# Mutating a minibinder against a Bradyrhizobium arachidis aspartyl protease

The target is an aspartyl protease from Bradyrhizobium arachidis.

Target sequence: MDSCIEIGVSFQPPTQVQGGAAGITKVKALIDTGSQWNLIDEDLIKAHNPPVLERLMNHGVARSAIMTNHRVWFMLYSGVGNMLHETGAGGINLSGRMSPWRVILGRKFLQGARFTYDSTAGIGELEILVSPQGFV

Starting binder: MERYVRMLEYYAYVLSFMADQNPEARRLVRALRRALRAYRRSGDGRRFRREARRLRREVERFYDNLRIVVPPRQ

Everything here is computational: both structures and outcomes come from prediction, not from an assay.

## 1. Q21S

Binder Q21, in the loop after the first helix, rests against target G81 and hydrogen-bonds to its backbone. One would expect the Q21S variant to bind about as tightly as the starting design, our first template. Serine only grazes target V80 and G81, so the lost bond seems dispensable. The template stays.

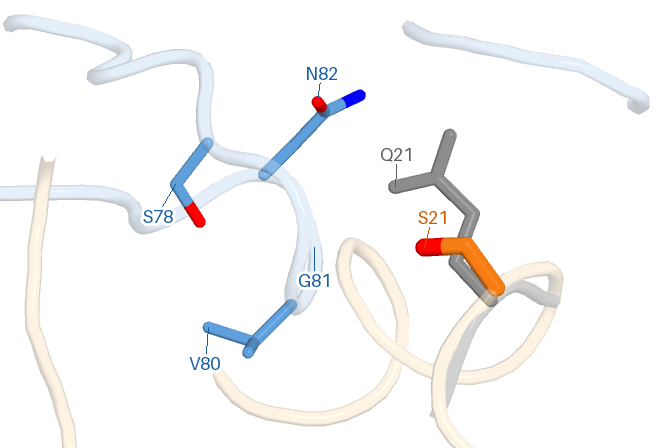
Q21S near target V80 and G81, with the old side chain gray, the new one orange and target residues blue. Throughout, dashed lines are the polar contacts of just the one model drawn; the text follows the consensus of the predictions, so the two can differ.

## 2. V14Q

V14, on the binder's first helix, touches target L84 and P132. My read on V14Q: probably a loss in affinity. Glutamine keeps both contacts and hydrogen-bonds to the L84 backbone, but binder Y10 loses its bond to target E86. A polar amide may suit this greasy patch poorly. Valine stays.

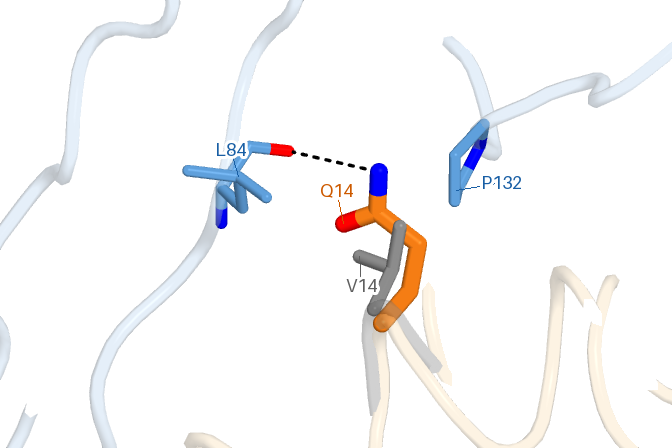
V14Q beside target L84 and P132.

## 3. V14A and D64N

Binder V14 again starts against target L84 and P132, while D64, on the third helix, skims target I128 and L129. Flagging this pair as probably indistinguishable from the template. Alanine retains only P132, and asparagine remains peripheral. Valine's contact with L84 may be worth little, although the mutations could offset each other. Neither is kept.

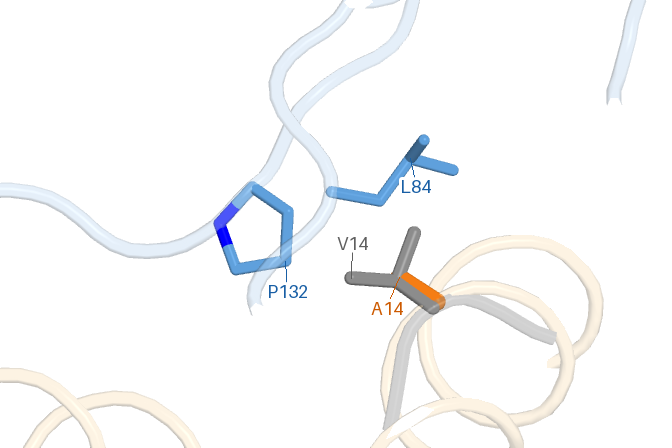
V14A beside target L84 and P132.

## 4. N22Y and P72F

Binder loop residue N22 hydrogen-bonds to the target V80 backbone, and P72, in the binder's C-terminal strand, hardly reaches target G122. One would expect this variant to bind more weakly than the template.

The binder shifts, and F72 meets target S3, I5, I31, F115, G124 and E125, with a backbone hydrogen bond to G124. However, Y22 loses the V80 bond, and binder Y10 and V14 come off target P132. Those losses may outweigh the gains, but I can't blame either mutation alone. Both are dropped.

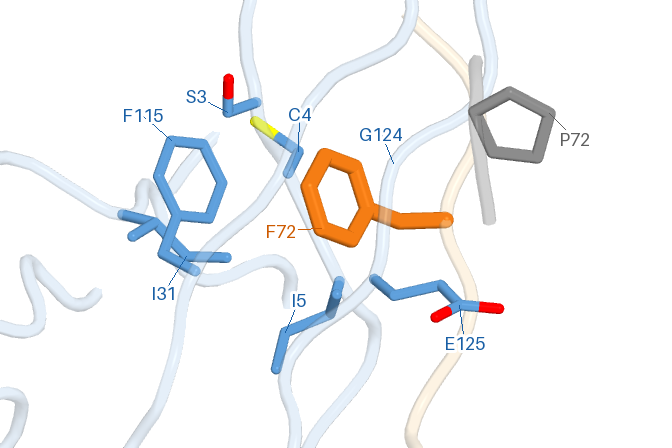
P72F near target I5, I31, F115 and G124, with the old binder laid onto the new pose.

## 5. P72V

Binder P72, with its faint contact to target G122, now changes alone. My read on P72V: probably a gain in affinity. The binder shifts here too, placing valine against target I5, I31, F115 and their neighbors. Its backbone bonds to target G124, and binder I68 now pairs with target I128.

Proline lacks a backbone NH, so replacing it plausibly improves strand pairing, and valine favors strands. Phenylalanine made the same contacts, so its bulk or the accompanying N22Y may explain the difference. P72V joins the template.

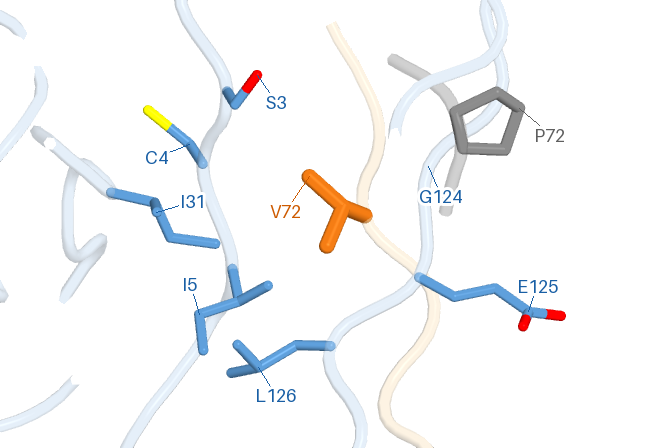
P72V near target I5, I31 and G124, with the old binder laid onto the new pose.

## 6. F17L

F17, on the binder's first helix, nestles among target P14, T15, Q16, A21, M75, N82 and L84, and shares a backbone hydrogen bond with N82. Flagging F17L as probably far looser than the template. Leucine holds on to M75 alone. It is hydrophobic too, but apparently cannot fill the site as a broad, flat ring does. F17 stays.

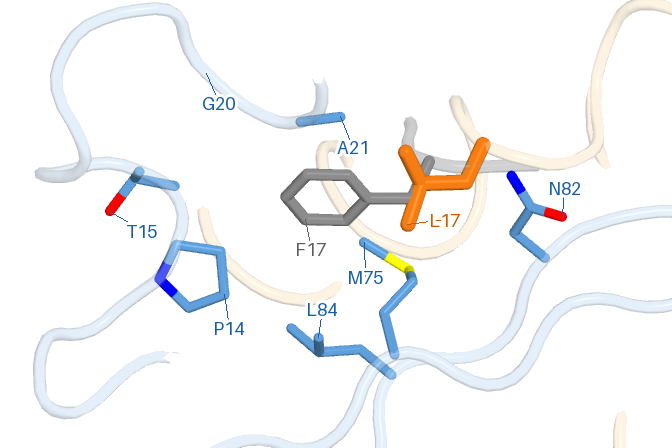
F17L among target P14, T15, A21, M75, N82 and L84.

## 7. M18A

Binder M18, next along the helix, lies against target V80 and G81. One would expect M18A to bind more weakly than the template. Alanine reaches only G81, the binder shifts, and its I68 loses the backbone bond to target I128. Methionine's long nonpolar chain may help seat the binder on this loop, and it stays.

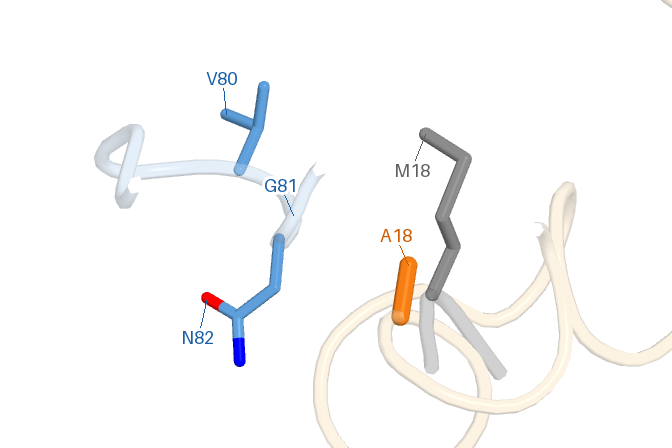
M18A beside target V80, G81 and N82.

## 8. V69I

V69, in the binder's strand, touches target E125 and E127. My read on V69I: probably no real difference in affinity. Isoleucine touches the same glutamates, and its extra carbon presumably finds little to bury there. The template keeps valine.

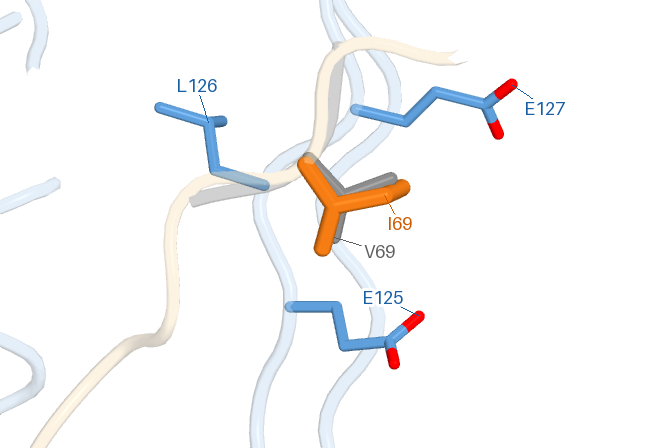
V69I beside target E125, L126 and E127.

## 9. I68Y

Binder strand residue I68 contacts target M83 and I128, pairing with the I128 backbone. Flagging I68Y as probably tighter than the template. Tyrosine preserves all that, extends to target L76, S78, V80 and G81, and hydrogen-bonds to the backbone at L76, S78, G81 and M83. The likely advantage is a ring that covers nonpolar surface while delivering a hydroxyl to the loop's backbone. I68Y is carried forward.

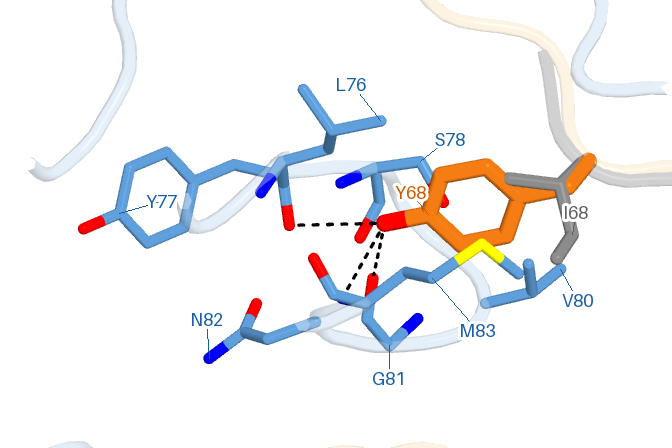
I68Y beside target L76, S78, V80, G81 and M83.

## 10. M18R

In the current template, binder M18 touches target G81. One would expect M18R to bind far more weakly. The prediction gives no trustworthy placement for the binder, so there are no new contacts to interpret. My guess is that a bulky charged group is hard to accommodate here; together with M18A, this suggests that both size and nonpolar character matter. M18 stays.

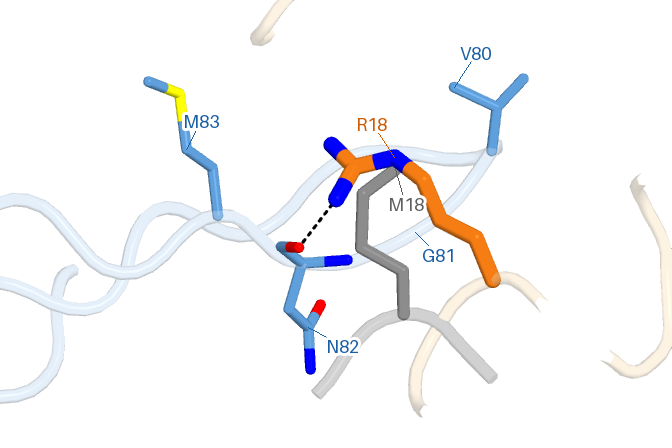
M18R near target V80, G81, N82 and M83.

## 11. S16V

S16, on the binder's first helix, touches target Q16. My read on S16V: probably no real change in affinity. Valine meets the same glutamine and nothing more, suggesting that this contact doesn't depend on the hydroxyl. Serine stays.

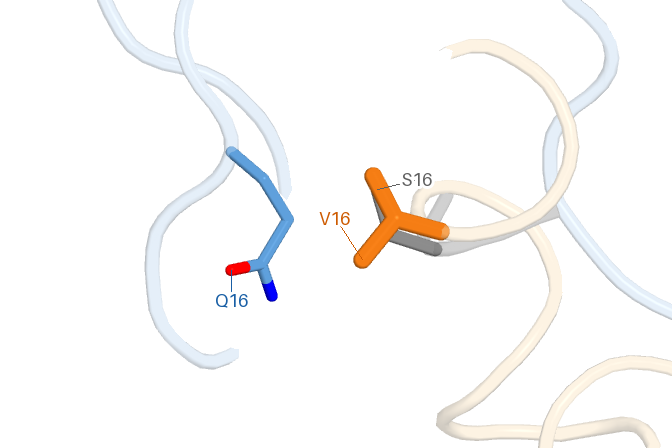
Binder mutation S16V beside target Q16.

## 12. S16Y and V69W

Binder S16 starts against target Q16, and binder V69 against target E125 and E127. Flagging this pair as probably far looser than the template. Y16 still meets Q16, but W69 loses E127, and binder F17 loses target T15 and its backbone bond to N82. Both positions tolerated modest substitutions, so aromatic bulk at either or both may be disturbing the fit. Neither is kept.

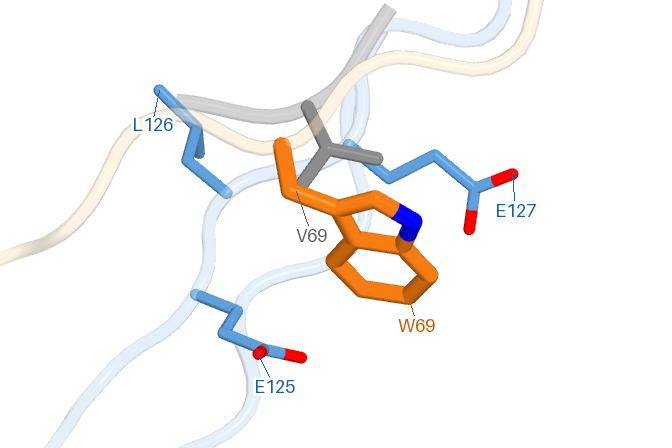
V69W beside target E125, L126 and E127.

## 13. Q74F

Q74, the binder's last residue, touches target M1. One would expect Q74F to bind about as tightly as the template. Phenylalanine adds target S3, F115, Y117, G122, I123 and G124, so the contacts don't explain the flat result. A chain end may be too mobile to profit from them. Glutamine stays.

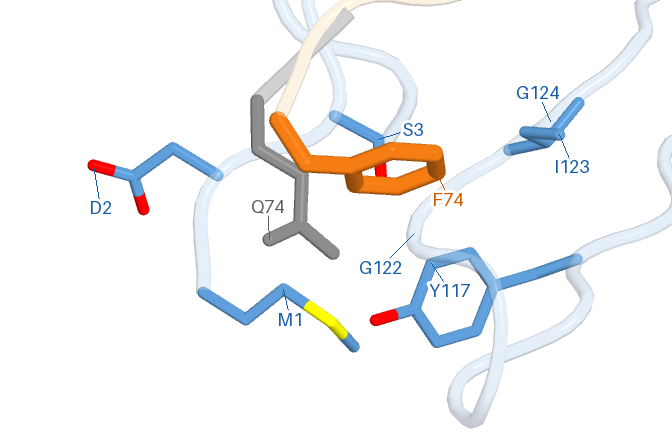
Q74F near target M1, S3, Y117 and G122 to G124.

## 14. N22F and R73D

Binder N22 only brushes target V80 in this template, while R73, in the binder's strand, pairs with the target C4 backbone. My read on this pair: probably a large loss in affinity. F22 settles against V80 and D73 keeps the backbone bond, but binder F17 loses target T15 and Q16.

The ring could disturb the nearby helix, or the new negative charge could be unwelcome near target D2 and E125. This variant can't separate those possibilities, and both mutations are dropped.

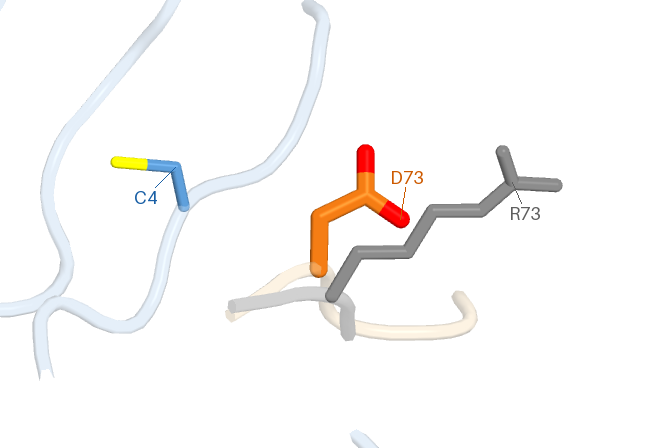
R73D beside target C4.

## 15. Y10F and V14Y

On the binder's first helix, Y10 touches target P132, Q133 and G134, and V14 now touches only P132. Flagging this pair as probably tighter than the template. F10 retains P132 and Q133, while Y14 covers target L84 and P132 and hydrogen-bonds to target W73.

Unlike glutamine, tyrosine offers this patch a broad ring with its polar group at the far tip. That is a plausible source of the gain, but neither mutation is tested alone. Both join the template.

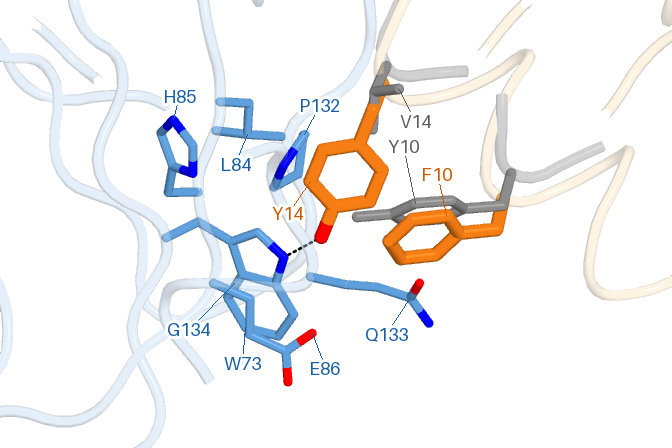
Y10F and V14Y near target W73, L84, P132 and Q133.

## 16. R26A

R26, on the binder's second helix, has no lasting contact with the target. One would expect R26A to bind just as tightly as the template. Alanine makes no steady contact either, as fits a position away from the interface. Arginine stays.

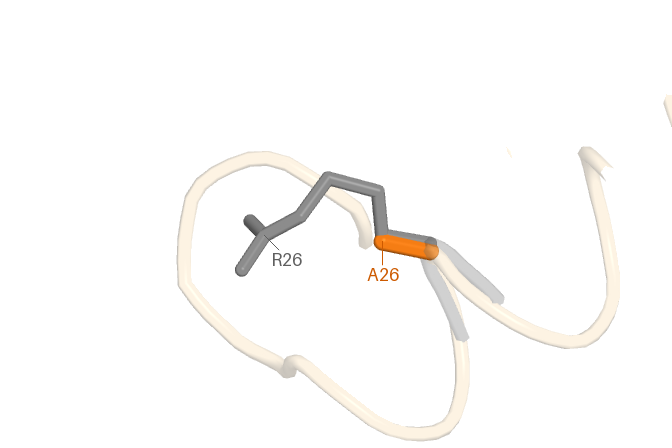
R26A, with no target residue close enough to be drawn.

## The final design

The best design is variant 15, carrying Y10F, V14Y, I68Y and P72V. It is predicted to bind far better than the start, with a confidently modelled interface.

Final binder: MERYVRMLEFYAYYLSFMADQNPEARRLVRALRRALRAYRRSGDGRRFRREARRLRREVERFYDNLRYVVPVRQ

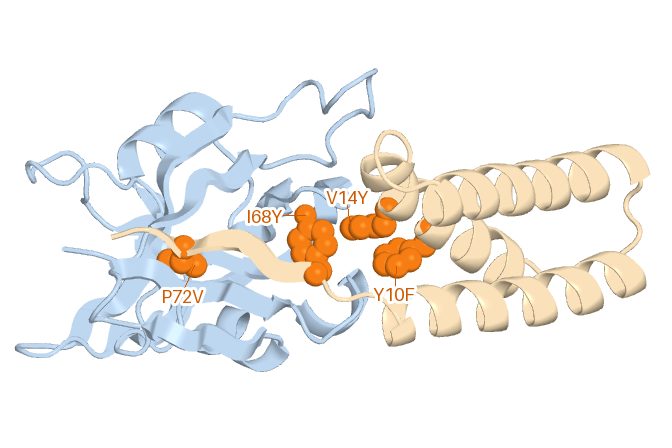
The final complex, target pale blue and binder pale orange, with side chains that differ from the start as orange spheres.

## What this target wants

The predictions favor a binder that grips with both a helix and a strand. On the helix, they favor phenylalanine at 17 in the site around target P14, M75 and L84, and methionine at 18 against target G81. Phenylalanine at 10 and tyrosine at 14 are favored as a pair around target P132, with the tyrosine reaching W73.

On the strand, they favor backbone pairing from binder 68, 70, 72 and 73 to target I128, L126, G124 and C4. Position 68 does best with tyrosine, bonding into the target loop between L76 and M83. Position 72 prefers valine to proline, against target I5, I31 and F115.

The mutations to avoid, by these predictions, are leucine at 17, alanine or arginine at 18, and glutamine at 14. Aromatics at 16, 22 and 69 and aspartate at 73 are suspect, though each appears only in a double mutant. The single substitutions at 16, 21, 26, 69 and 74 change little, and Q74F shows that extra contacts alone need not improve predicted affinity.